# Mutating a nanobody against bacterial 5-hydroxyisourate hydrolase

Target, 5-hydroxyisourate hydrolase: MAGISTHVLDTDRGRPAGGVRIDFSMMEDGKWRLVKSVVTNADGRTDKPILAGDEAKVGQYELVFHVTDYLKTRSGTAEADIFIDDPVVRFAIFDAKQHYHVPMLCAPGSFTTYRGS

Starting nanobody, numbered sequentially rather than by an antibody scheme: QVQLQESGGGLVQAGGSLRLSCAASGRKFRLIADGWYRQAPGKEREFVATITSGGIPRYADSVKGRFTISRDNAKNTVYLQMNSLKPEDTAVYYCAAFAELLDSPDDDDPLGPYWGQGTQVTVSS

Here is the predicted structure of the unmutated complex.
Amino acid sequence: MAGISTHVLDTDRGRPAGGVRIDFSMMEDGKWRLVKSVVTNADGRTDKPILAGDEAKVGQYELVFHVTDYLKTRSGTAEADIFIDDPVVRFAIFDAKQHYHVPMLCAPGSFTTYRGS
Amino acid sequence: QVQLQESGGGLVQAGGSLRLSCAASGRKFRLIADGWYRQAPGKEREFVATITSGGIPRYADSVKGRFTISRDNAKNTVYLQMNSLKPEDTAVYYCAAFAELLDSPDDDDPLGPYWGQGTQVTVSS
Repeated sequence: MAGISTHVLDTDRGRPAGGVRIDFSMMEDGKWRLVKSVVTNADGRTDKPILAGDEAKVGQYELVFHVTDYLKTRSGTAEADIFIDDPVVRFAIFDAKQHYHVPMLCAPGSFTTYRGS
Repeated sequence: QVQLQESGGGLVQAGGSLRLSCAASGRKFRLIADGWYRQAPGKEREFVATITSGGIPRYADSVKGRFTISRDNAKNTVYLQMNSLKPEDTAVYYCAAFAELLDSPDDDDPLGPYWGQGTQVTVSS
């Protein structure tokens, strides 16, 4: 059970954040290389893992969560001061056999991410 | 489904304290975060606090320093300790769980949030 997955949550509204674009990059030869872009579904997840378990390897990885557009257009918001620009999360895979779940809890003034279980 | 049950609400005088509990039961799940929200009469439901499965809390500005969210993972229970209560804290308090169900091979059930029914907190002057 290896690979990379995420779940984007809109904690101010108490709901998943659908329609969030996520850019996934890998460090190769001292440079960040964009591997793919995905969009969260209505449940705030990606339909497939960001990286499948058989593709994971030891290395450095990056996720860019494009939450700003979501926060500006989510229903029920008149307006919001959106201090946080799209977060960039860099992390390492040190054991390619482990699963790496990286949730994104977003709000206009803050975000939280961590390695989930 | 995941079922949430709040408890611990009631009537308290201003300056007093209450501790709310929210126990989760039902289907097996992986927790992402718990939250507390509240709704006063005639107002929209508002965010109070969240805590990640790793124990990282966040609070609304109106409750910082007075409220503490915590979780007992062994009991699948989230708590909200409310100190220095004010009349403006009067509301129905709801817990929510952001969770992924674990007992489906394809995991095609929608993830939460799952909501409790609410518990009334009334703070008198």

All structures and changes in binding described here are predictions, not measurements.

## 1. F98L

With F98L in CDR3, the modelled interface deteriorates sharply. The binder's phenylalanine lies against target L9, G14 and R15, whereas the leucine candidate cannot be placed reliably on the target. Leucine is also hydrophobic, so the ring's size and flat face probably matter. The starting design remains the parent sequence.

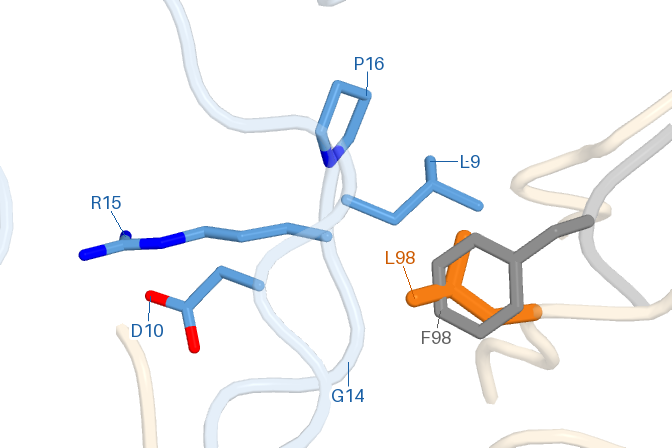
F98L, with the old side chain in gray, the new one in orange, and target L9, D10, G14, R15 and P16 in blue. These views use one predicted model apiece and draw its polar contacts as dashes; only those that persist from model to model count as bonds in the text.

## 2. T52E

The predicted effect of T52E in CDR2 is neutral. Threonine rests against target Y114, while glutamate instead contacts target T112 and hydrogen-bonds to it. The exchange of partners appears to be an even trade, and the mutation is not kept.

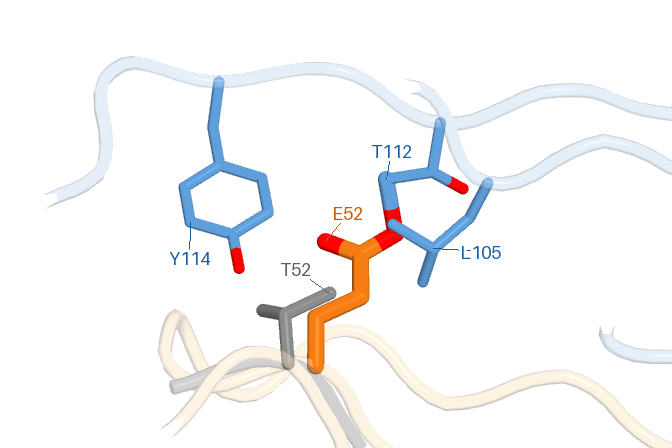
T52E beside target L105, T112 and Y114.

## 3. G112M

G112M in CDR3 leaves predicted binding about the same. Glycine only grazes target P16, and methionine only grazes target R45, so the added hydrophobic surface seems to find little use. Binder D109 gains contacts with target H7 and R45, while binder L111 loses its packing against that histidine. The parent sequence stays.

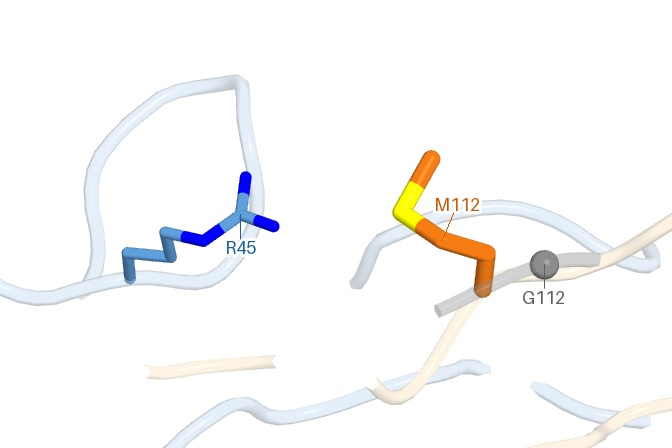
G112M near target R45, with the old binder superimposed on the new pose.

## 4. L111Y

The CDR3 candidate L111Y roughly matches the parent sequence in silico. Leucine contacts target H7, whereas the larger, more polar tyrosine lies against target D43 and R45. Binder P113 also meets target P16. The contacts move without an evident benefit, and leucine is retained.

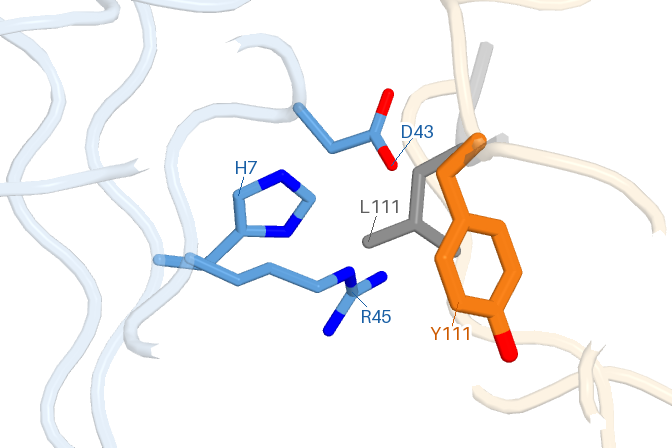
L111Y with target H7, D43 and R45.

## 5. P110A

After P110A in CDR3, the nanobody is about as likely to bind, by the model. Both residues are peripheral: proline brushes target D43, and alanine brushes target R45. Binder D109 gains a hydrogen bond to target H101, perhaps offset by binder L111 leaving target H7. The mutation is set aside.

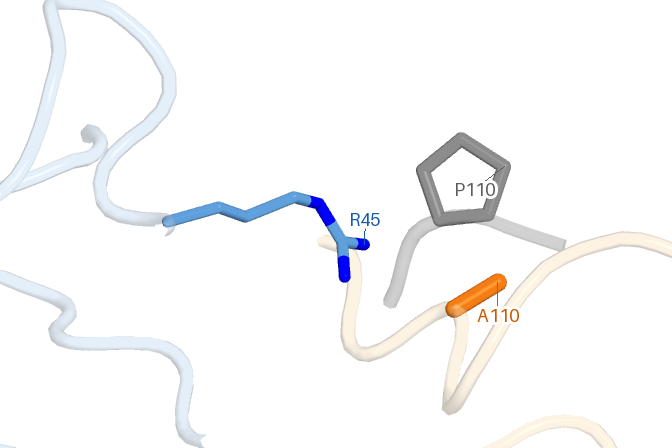
P110A near target R45, with the old binder overlaid on the new pose.

## 6. D107Y

D107Y, also in CDR3, has no appreciable predicted effect. Aspartate has no consistent partner on the target, and tyrosine only just reaches target R45. An aromatic ring can stack against arginine, but this encounter is probably too glancing to help. The parent sequence is unchanged.

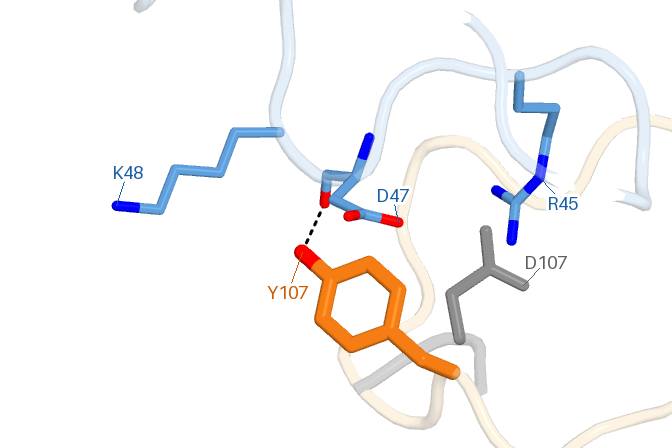
D107Y with target R45, D47 and K48, the old binder aligned to the new pose.

## 7. R30T

The modelled interface holds level with R30T in CDR1. Arginine skims target H101 and S117, while the shorter threonine settles against the latter. Binder T52 gains contact with target T112, and binder E100 hydrogen-bonds to target H101. Extra contacts need not raise predicted binding, and this candidate is not carried forward.

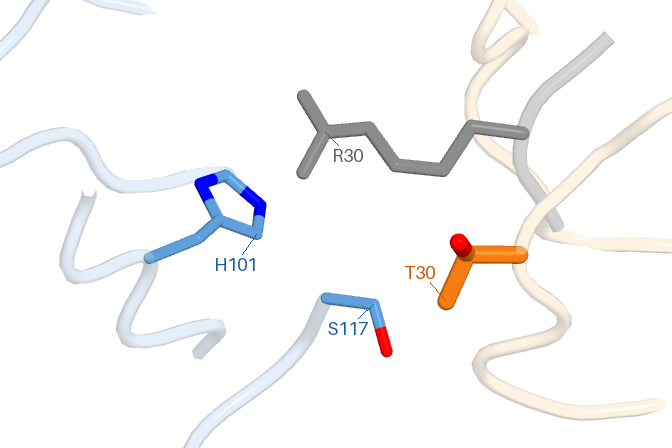
R30T beside target H101 and S117.

## 8. A33E

The predicted effect of A33E in CDR1 is positive. Alanine scarcely reaches target L105, whereas the longer glutamate lies against target T11.

CDR3 also resettles. Binder D108 forms a salt bridge with target R45 and contacts target H101, while binder L111 exchanges packing against target H7 for a backbone hydrogen bond to it. The gain may come from filling space beside the target's threonine, from this wider rearrangement, or both. This candidate becomes the parent sequence.

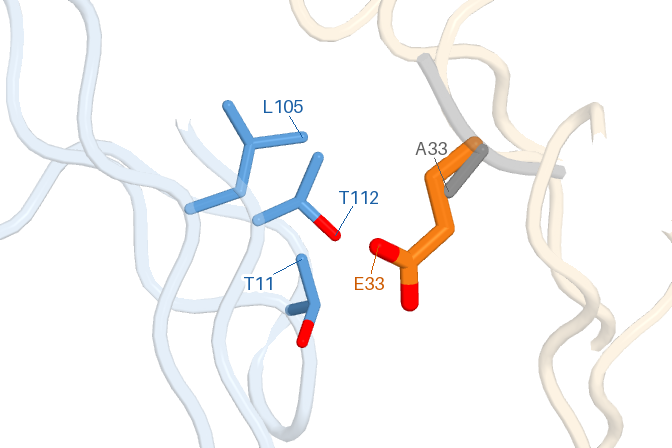
A33E with target T11, L105 and T112, the old binder superimposed on the new pose.

## 9. L111H

L111H in CDR3 underperforms the new parent sequence in silico. Leucine now nestles against target L9, P103 and Y114, its backbone bonded to target H7. Histidine keeps no stable contact, and binder E100 loses its hydrogen bond to target Y114.

A polar ring probably suits this largely hydrophobic patch poorly. The tolerated L111Y belongs to the earlier pose, in which leucine does not occupy the patch. Leucine stays.

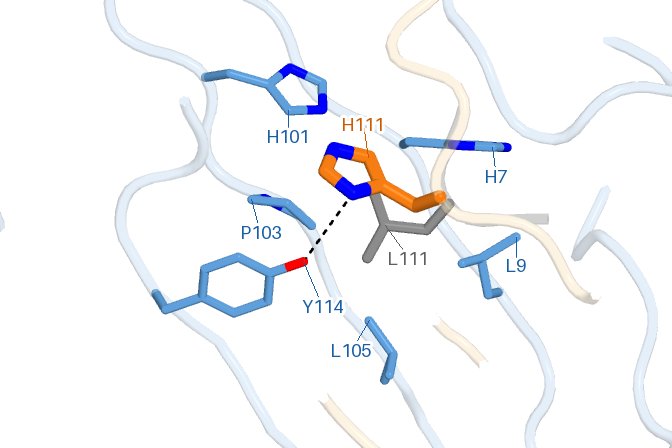
L111H among target H7, L9, H101, P103, L105 and Y114.

## 10. D107P

D107P in CDR3 makes little difference to predicted binding. Aspartate and proline both lean on target H99. Neighbouring binder D108 gives up its salt bridge with target R45 and hydrogen-bonds to target S5, H99 and H101, apparently a balanced exchange. The parent sequence is retained.

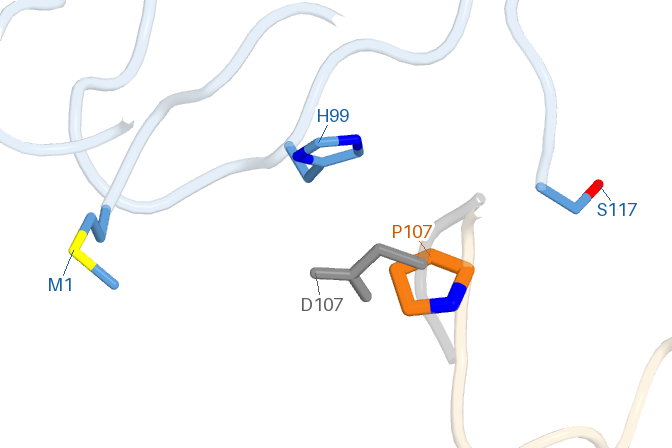
D107P with target M1, H99 and S117.

## 11. E100N

With E100N in CDR3, the nanobody is less likely to bind, by the model. Glutamate reaches the target's C-terminal tail, hydrogen-bonding to Y114 and S117 and touching G116. Asparagine merely rests against target Y114, probably because it is too short, or lacks the charge, to sustain that network. The backbone bond from binder L111 to target H7 also disappears. Glutamate is kept.

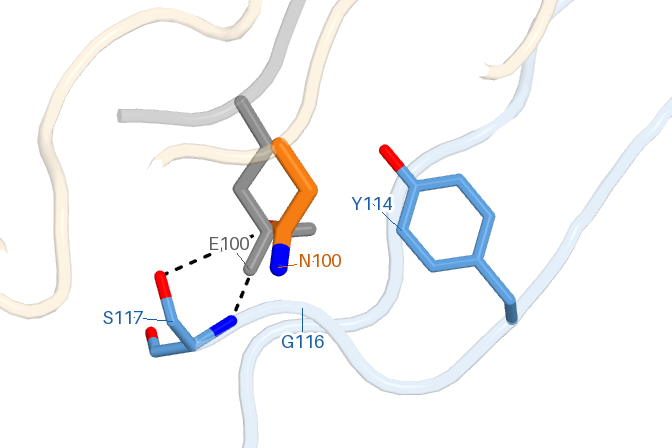
E100N beside target Y114, G116 and S117.

## 12. F98I/L102F/D107F/P110G

The combined predicted effect of F98I/L102F/D107F/P110G, all in CDR3, is negative. Binder I98 keeps the phenylalanine's contacts with target L9 and L105 but loses target T11 and G14. Binder F102 loses leucine's faint touch on target S117, and binder G110 stays marginal, like the proline before it. Binder F107 still meets target H99 and adds a backbone hydrogen bond to target R45.

Losing the ring at position 98 is a plausible cause, given F98L, but these mutations cannot be judged separately here. The candidate is dropped.

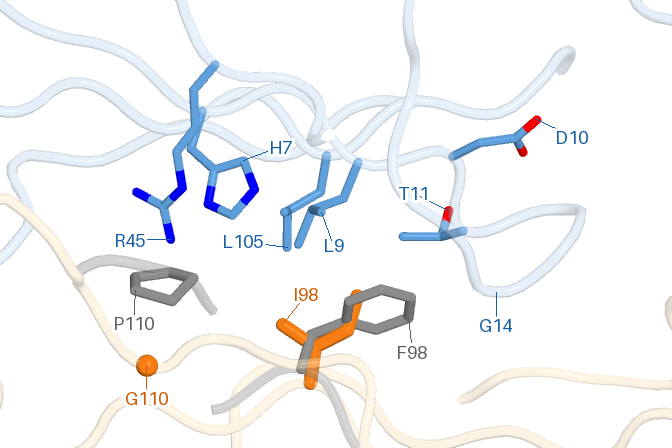
F98I/P110G with target H7, L9, D10, T11, G14, R45 and L105.

## 13. F98A

The modelled interface deteriorates with F98A in CDR3. Phenylalanine spans target L9, T11, G14 and L105, while alanine hardly reaches the leucines. New contacts from binder P113 to target P16 and from binder W115 to the backbone of target G14 evidently do not compensate. As with leucine and isoleucine, the likely problem is incomplete coverage of this surface. Phenylalanine stays.

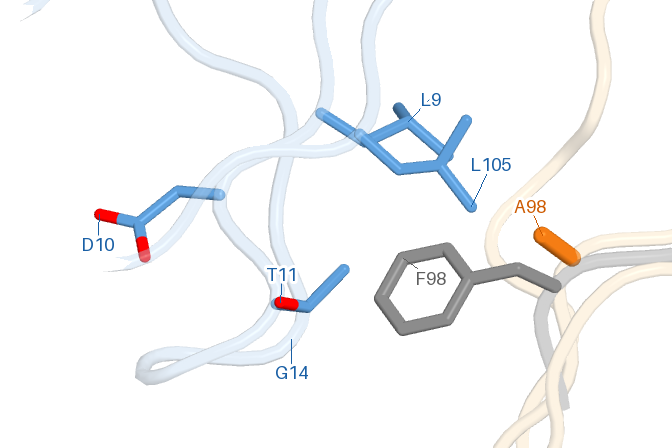
F98A with target L9, D10, T11, G14 and L105.

## 14. P113I

P113I in CDR3 outperforms the parent sequence in silico by a wide margin. Proline contacts only target R15, whereas isoleucine lies across target L9, G14, R15 and P16. Its branched hydrophobic side chain plausibly extends the packing around binder F98.

Replacing proline also relaxes a backbone constraint, which may help the loop adjust: binder D108 leaves target R45 and makes backbone hydrogen bonds to target S5 and H99. P113I joins A33E in the parent sequence.

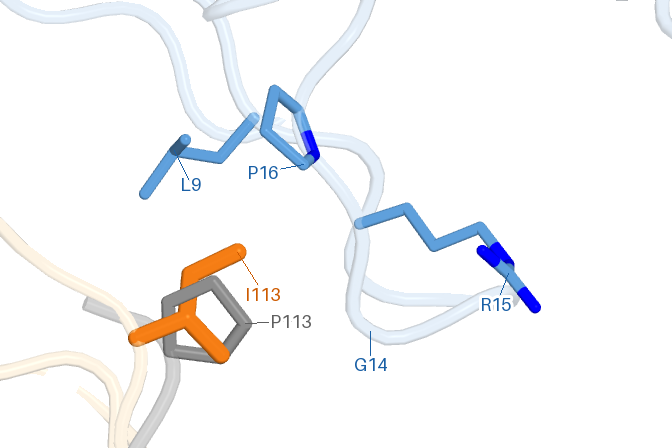
P113I beside target L9, G14, R15 and P16.

## 15. K28S/D107P/D108S/G112N

With K28S/D107P/D108S/G112N, the modelled interface improves. Binder position 28, in CDR1, has no stable target contact before or after. In CDR3, P107 brushes target H99, where aspartate brushed target S117. Binder S108 keeps backbone bonds to target S5 and H101 and still touches target H99, though without the hydrogen bond. Binder N112 hydrogen-bonds to target R45, where glycine had no steady partner.

That new polar contact may contribute, but no mutation is isolated here, and D107P alone is neutral in an earlier parent sequence. The whole set is carried forward.

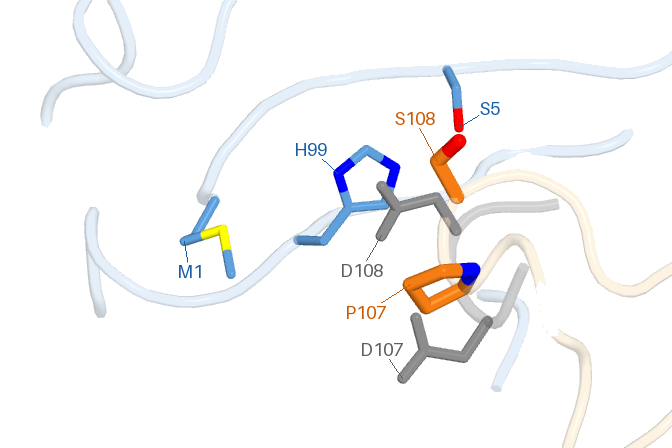
D107P/D108S with target M1, S5 and H99.

## What this target wants from a binder

The best design is candidate 15, which carries K28S/A33E/D107P/D108S/G112N/P113I. It far outperforms the starting nanobody in silico, and its interface is predicted with confidence.

Final sequence: QVQLQESGGGLVQAGGSLRLSCAASGRSFRLIEDGWYRQAPGKEREFVATITSGGIPRYADSVKGRFTISRDNAKNTVYLQMNSLKPEDTAVYYCAAFAELLDSPDPSDPLNIYWGQGTQVTVSS

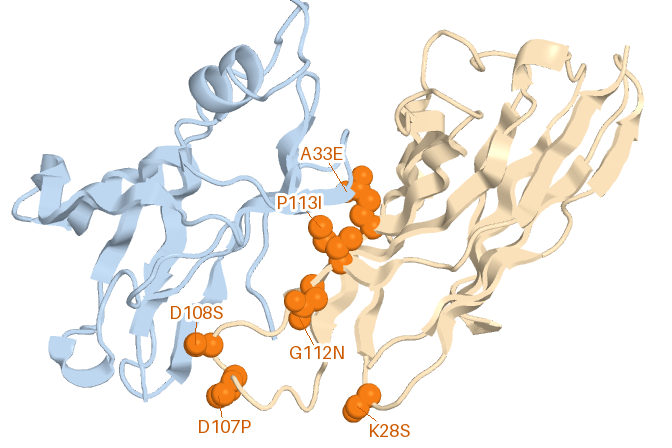
The final complex, with the target in pale blue, the binder in pale orange, and side chains that differ from the start as orange spheres.

The predictions favor hydrophobic coverage of target L9 and its surroundings: an aromatic ring at binder position 98, leucine at 111 and isoleucine at 113. They also favor glutamate at binder position 33, against target T11, and at 100, where it bonds to the target's tail.

Binder Y37, F47 and R58 engage target T11, D12 and G14 in both the starting and final models, though no mutation tests them. Along binder residues 108 to 112, the final model places backbone hydrogen bonds to target S5, H7 and H101, with binder D109 and N112 as polar partners for target R45.

The predictions disfavor shrinking binder F98, putting histidine at 111, or replacing E100 with a shorter, neutral residue. Bulk added alone at binder positions 107 or 112, where it only grazes the target, brings no predicted benefit.